User: The target is from human Neuralized-like protein 4 (NEURL4): TLEFLENHGKNILLSNGNRTATRVASYNQGIVVINQPLVPQLLVQVRIDFLNRQWTSSLVLGVITCAPERLNFPASACALKRAAWLLRGRGVFHNGLKICEKFGPNLDTCPEGTILGLRLDSSGGLHLHVNGVDQGVAVPDVPQPCHALVDLYGQCEQVTIVNP

The starting minibinder is: SDALRLFFEARRIIEEGGDPEEALKKAKEAFELFIKEGNLEFAAYTAVVIVELLKKLGKDPEEIKKWIEIAIELAEKAGNKLLVRIARKLEKE

Co-folded model of the target and the binder:
Amino acid sequence: TLEFLENHGKNILLSNGNRTATRVASYNQGIVVINQPLVPQLLVQVRIDFLNRQWTSSLVLGVITCAPERLNFPASACALKRAAWLLRGRGVFHNGLKICEKFGPNLDTCPEGTILGLRLDSSGGLHLHVNGVDQGVAVPDVPQPCHALVDLYGQCEQVTIVNP
Amino acid sequence: SDALRLFFEARRIIEEGGDPEEALKKAKEAFELFIKEGNLEFAAYTAVVIVELLKKLGKDPEEIKKWIEIAIELAEKAGNKLLVRIARKLEKE
């Protein structure tokens, strides 16, 4: 079954059979990674369970293409300087550099209850789903294997893996 | 949940430099609710927060020791190795 890896950011407490991640302190150190690599038939979905609107920025969603089990995570996902493709706000980032100004909805405005999904298509394109609706290809050719990553940043205090 | 809301209220008081007695009250309330819900991970972690607050307030060492034991017991019951490590570090301080 899909679970968050036990290797995660320092401010994360895993619960609910490692299917729920909660950032229990501060605003950062909240990176979690899904335990299975993405394959074309796999839709990884998380539900936003708890937000604190005190912060202006919210979760980051994306993939890493390096082995996650022993990786040392930085304080935030956007500080990952290699092997990372990330969605933040409306932008797409590769290794800390913005490569697209506007893709899909603004993640900073997603309310509690939003279900966000990631999958690869047969060509290696990374798709974002929002509440079951495919938003299209965010990244056209992601190296494989890759793992889905969520950074419970700022507003985002809890997410849960949900089945499609 | 009411437990999680109270937990985060206590955390925000701590992080914003607020009144640690108020944070302690909210943390204890959250702890009781987490126990009732059977949420052992959050009950254990909340007990850790309670220990930190009791130490900051200079409370009775016997009360602090009792809460440390509670945190360890719940972390072990939850089967969460990281929480056990966190809780056992409290014994060294």

Where do they meet?

Expert: On a patch of target strands and loops. From binder helix 1, Leu4 rests on target Phe50, Phe7 on Val24, and Phe8 on Thr22, Phe50 and Glu157. Binder Arg11, Arg12 and Glu15 add polar contacts. From helix 3, Phe42 and Tyr45 cover target Leu13 and Val24, and Leu83 in helix 5 also reaches Leu13. All structures and binding changes here are computed, not measured.

User: Binder Arg5 has no steady contact, while Arg12 touches target Asn52 and forms a salt bridge with Glu157. Would you estimate that Arg5→Lys + Arg12→Lys + Tyr45→Phe strengthens, weakens or preserves binding?

Expert: Weakens it greatly, by this estimate. No reliable binding arrangement emerges, so contacts cannot single out a cause.

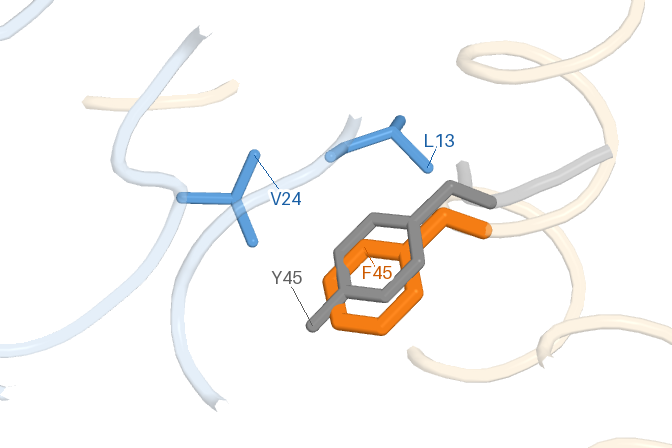
Tyr45→Phe beside target Leu13 and Val24, with the old side chain gray, the new one orange and target residues blue. Throughout, dashed lines are the polar contacts of just the one model drawn; the text follows the consensus of the predictions, so the two can differ.

User: Binder Glu15 hydrogen-bonds to the backbone of target Ser26. True or false: with Glu15→Leu + Tyr45→Phe, the design is predicted to bind less well than the start.

Expert: True, it is predicted to bind less well. The binder shifts: Leu15 meets target Phe50 and Asn52, Phe45 keeps only Val24, and binder Phe7 and Arg11 lose their Val24 contacts. Leucine's side chain cannot hydrogen-bond, which may encourage the slide.

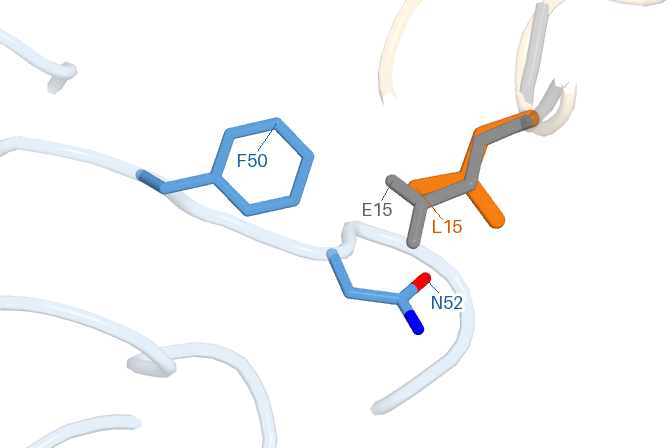
Glu15→Leu near target Phe50 and Asn52, with the old binder overlaid on the new pose.

User: Binder Tyr45 and Leu83 both touch target Leu13. Would I regret ordering Tyr45→Phe + Leu83→Phe?

Expert: Probably; predicted binding gets much worse. The binder's placement is uncertain, so crowding around Leu13 is only a guess.

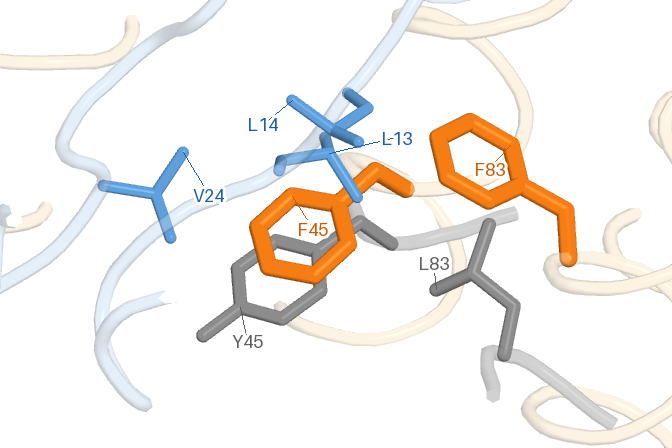
Tyr45→Phe + Leu83→Phe with target Leu13, Leu14 and Val24.

User: Binder Ala3 and Lys89 make no lasting contact. What is your estimate for Ala3→Arg + Tyr45→Phe + Lys89→Glu?

Expert: Much weaker predicted binding, without a dependable pose. Every design so far removes the Tyr45 hydroxyl, which raises suspicion, but none removes it alone.

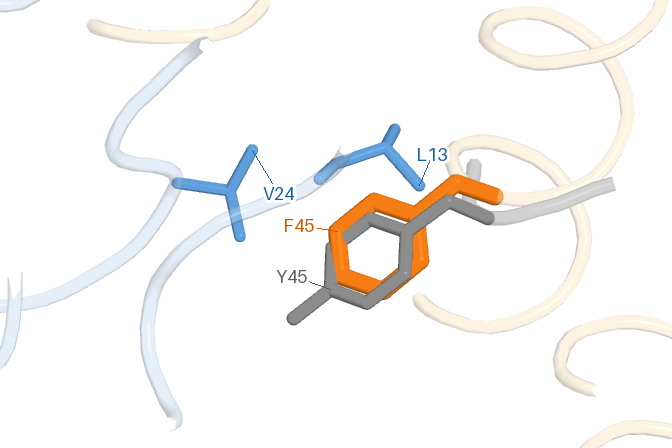
Tyr45→Phe next to target Leu13 and Val24.

User: True or false: with Arg12→Tyr + Tyr45→Phe, replacing the arginine paired with target Glu157, the design is expected to bind less well than the start.

Expert: True, far less well in the prediction, with no trustworthy placement. Tyrosine cannot form that salt bridge, which might contribute. The start remains the best design so far.

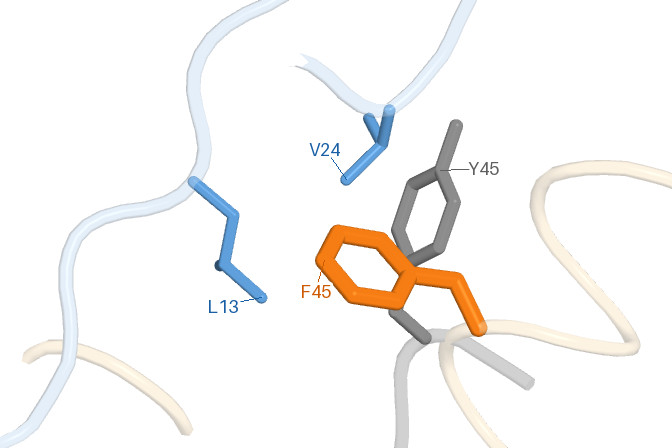
Tyr45→Phe alongside target Leu13 and Val24.

User: Binder Leu4 lies against target Phe50, and Ile86 in helix 5 has no steady contact. Is Leu4→Phe + Ile86→Leu something I'd regret ordering?

Expert: No, predicted binding improves greatly, making this the best design so far. Phe4 stays on target Phe50, while Leu86 remains off the interface. Binder Arg11 moves its backbone hydrogen bond from target Val24 to Arg23, despite the nearby like charge, and leans on Val24. Binder Phe7 and Glu15 lose their holds on Val24 and Ser26. A broader aromatic surface against Phe50 plausibly helps, though Leu86 could contribute indirectly.

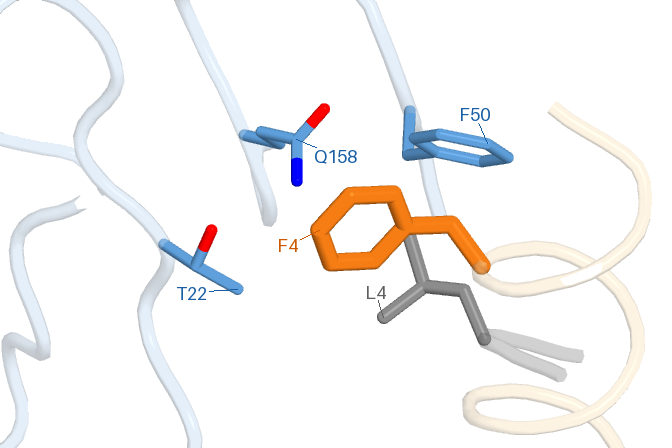
Leu4→Phe among target Thr22, Phe50 and Gln158.

User: From that design, is Phe4→Leu + Tyr45→Leu + Leu86→Ile predicted to strengthen, weaken or preserve binding? It replaces the rings on target Phe50 and on Leu13 and Val24.

Expert: Weakens it sharply, by this estimate, leaving no convincing pose. This amounts to the starting binder with Leu45, suggesting that leucine covers Leu13 and Val24 less well than tyrosine's flat ring.

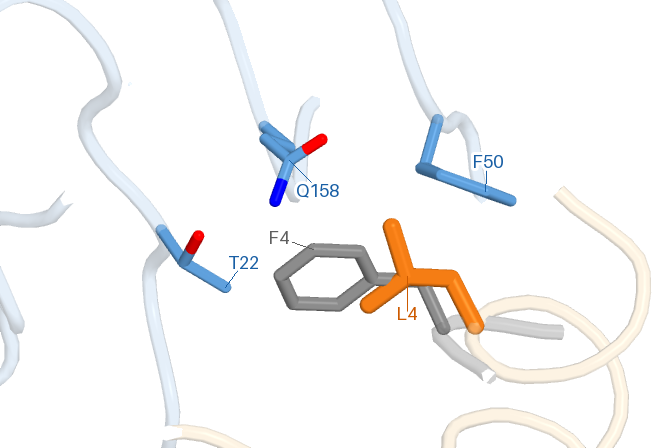
Phe4→Leu with target Thr22, Phe50 and Gln158.

User: True or false: with Phe4→Leu + Tyr45→Trp + Leu86→Ile, altering those same contacts, modelled binding is weaker than for the best design so far.

Expert: True, predicted binding falls a long way, and the placement is again unreliable. Besides undoing the beneficial pair, this introduces a double ring that may be too bulky at position 45.

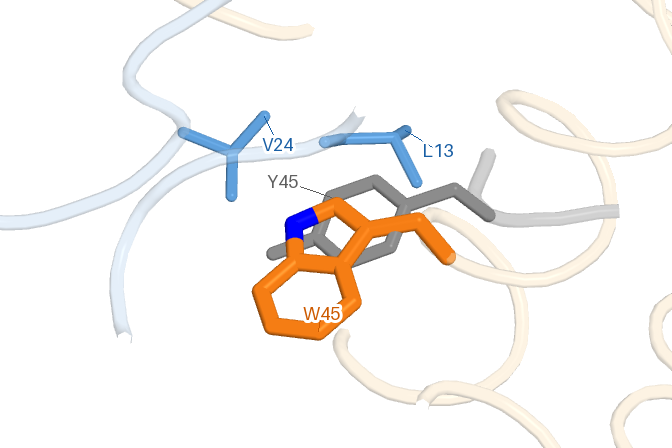
Tyr45→Trp beside target Leu13 and Val24.

User: At the same positions, would I regret Phe4→Tyr + Tyr45→Phe + Leu86→Ile?

Expert: Probably; modelled binding gets worse. Tyr4 touches target Phe50 and Gln158 and hydrogen-bonds to Ser15, while Phe45 retains Leu13 and Val24. These contacts don't explain the decline. Burying a hydroxyl can cost more than its hydrogen bond repays, but the other substitutions could also be responsible.

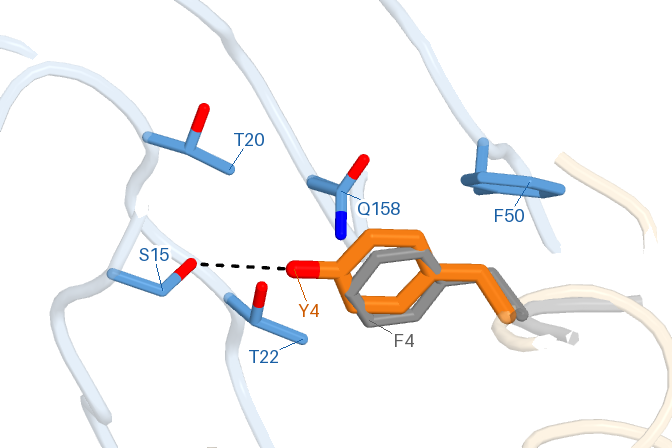
Phe4→Tyr among target Ser15, Thr20, Thr22, Phe50 and Gln158.

User: What is your estimate for Arg11→Leu + Arg12→Tyr + Asn80→Phe?

Expert: In the best design so far, Arg11 hydrogen-bonds to the backbones of target Arg23 and Ser26 and lies against Val24 and Ala25. Both binder arginines pair with target Glu157, and Asn80, in a binder loop, grazes Leu13. The substitutions weaken binding greatly, by this estimate. Leu11 only brushes Val24, while Tyr12 touches Asn52 and hydrogen-bonds to Glu157. Binder Phe7 regains Val24, and Phe80 settles on Leu13 as Leu83 loses it. Losing the salt bridges and backbone bonds probably outweighs the new packing.

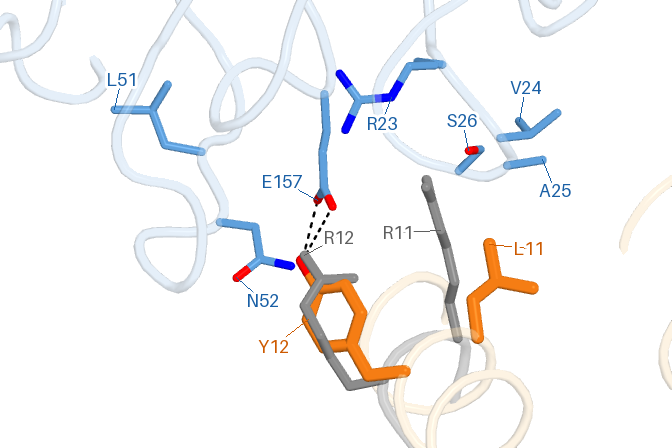
Arg11→Leu + Arg12→Tyr with target Arg23 through Ser26, Asn52 and Glu157.

User: True or false: with Phe8→Ser + Arg12→Tyr + Asn39→Gln + Phe42→Trp, the binder is predicted to bind less well than the best design so far.

Expert: Binder Phe8 covers target Thr22, Phe50 and Glu157, Arg12 pairs with Glu157, loop residue Asn39 skims Ser15, and Phe42 spans Leu13, Ser15, Thr22 and Val24. The statement is true: predicted binding is far worse, with no credible pose. Removing one central ring while enlarging another may spoil the fit, though no substitution is isolated.

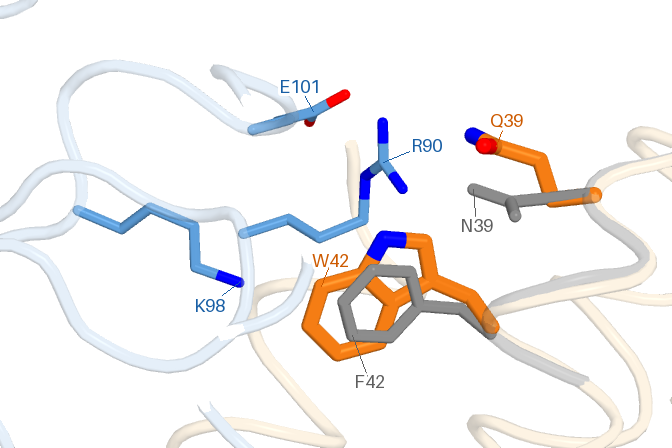
Phe42→Trp + Asn39→Gln near target Arg90, Lys98 and Glu101, with the old binder overlaid on the new pose.

User: Would I regret ordering Arg5→Tyr + Tyr45→Phe + Leu82→Trp + Arg85→Glu?

Expert: Binder Arg5 currently rests on target Phe50 and Tyr45 on Leu13 and Val24, while Leu82 and Arg85 in helix 5 have no steady contact. No, predicted binding improves, and all four substitutions carry forward. Trp82 now reaches Leu13, Phe45 keeps Leu13 and Val24, Tyr5 hardly meets Phe50, and Glu85 stays off the interface. Extra coverage of Leu13 is a plausible, unproven reason. Phe45 is evidently acceptable here, so its earlier poor showings may depend on the accompanying residues.

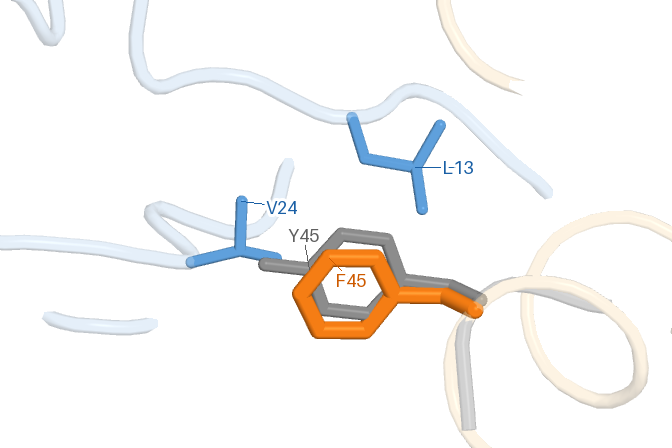
Tyr45→Phe against target Leu13 and Val24.

User: Binder Asn80 still only grazes target Leu13. Is adding Asn80→Met expected to strengthen, weaken or preserve binding?

Expert: Weakens it, by this estimate. Met80 gains Leu13, but binder Leu83 loses it, and binder Glu41 leaves target Ser15. Leu83 also loses its contact in the Phe80 design, suggesting that a large hydrophobic side chain here competes for the same surface. Asn80 stays.

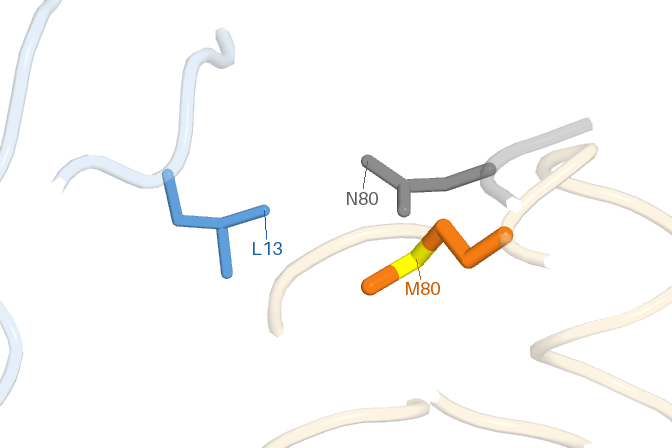
Asn80→Met beside target Leu13.

User: Binder Glu16 in helix 1 and Val49 in helix 3 lack steady contacts. True or false: with Glu16→Arg + Val49→Met, predicted binding is weaker than for the best design so far.

Expert: False; it is predicted to bind slightly better, and both are kept. Neither new residue steadily touches the target, and binder Glu15 now sits near the like-charged target Glu157, so the contacts don't explain this small gain.

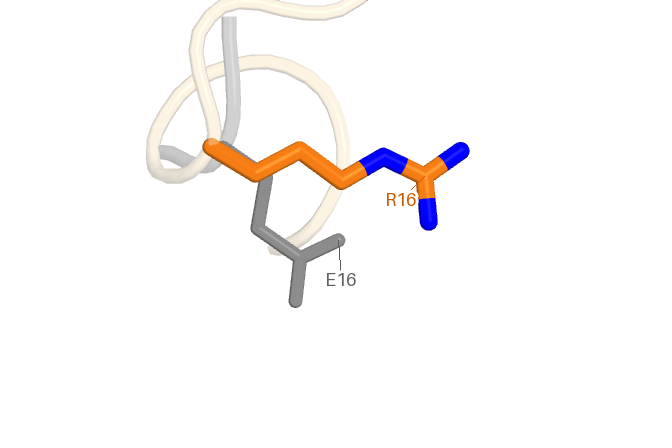
Glu16→Arg, with no target residue close enough to draw.

User: Which design is best overall?

Expert: The one carrying Leu4→Phe + Arg5→Tyr + Glu16→Arg + Tyr45→Phe + Val49→Met + Leu82→Trp + Arg85→Glu + Ile86→Leu. It has a confidently modelled interface and is predicted to bind far better than the start.

Its sequence is: SDAFYLFFEARRIIERGGDPEEALKKAKEAFELFIKEGNLEFAAFTAVMIVELLKKLGKDPEEIKKWIEIAIELAEKAGNKWLVELARKLEKE

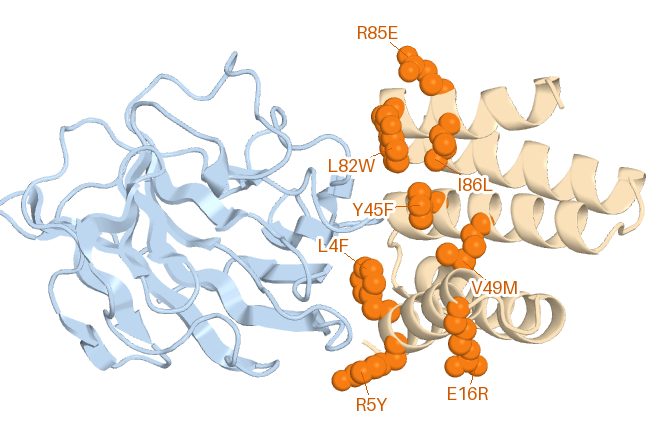
The final complex, with the target pale blue, the binder pale orange and side chains that differ from the start as orange spheres.

User: What does this target want from a binder?

Expert: The predictions favor aromatic coverage of two hydrophobic patches. Binder Phe4 and Phe8 cover target Phe50, while Phe42 and a single ring at 45, tyrosine or phenylalanine depending on context, cover target Leu13 and Val24. Binder Trp82 and Leu83 add packing on Leu13. Arginines at binder positions 11 and 12 supply salt bridges to target Glu157, with Arg11 also bonding to the target backbone.

They disfavor large hydrophobic residues at binder position 80 and leucine or tryptophan at 45. Less certainly, because those substitutions come bundled, they disfavor replacing the two arginines, shrinking Phe8, enlarging Phe42 or Leu83, or putting leucine at 15. A new contact seems most useful when it leaves the existing ones in place.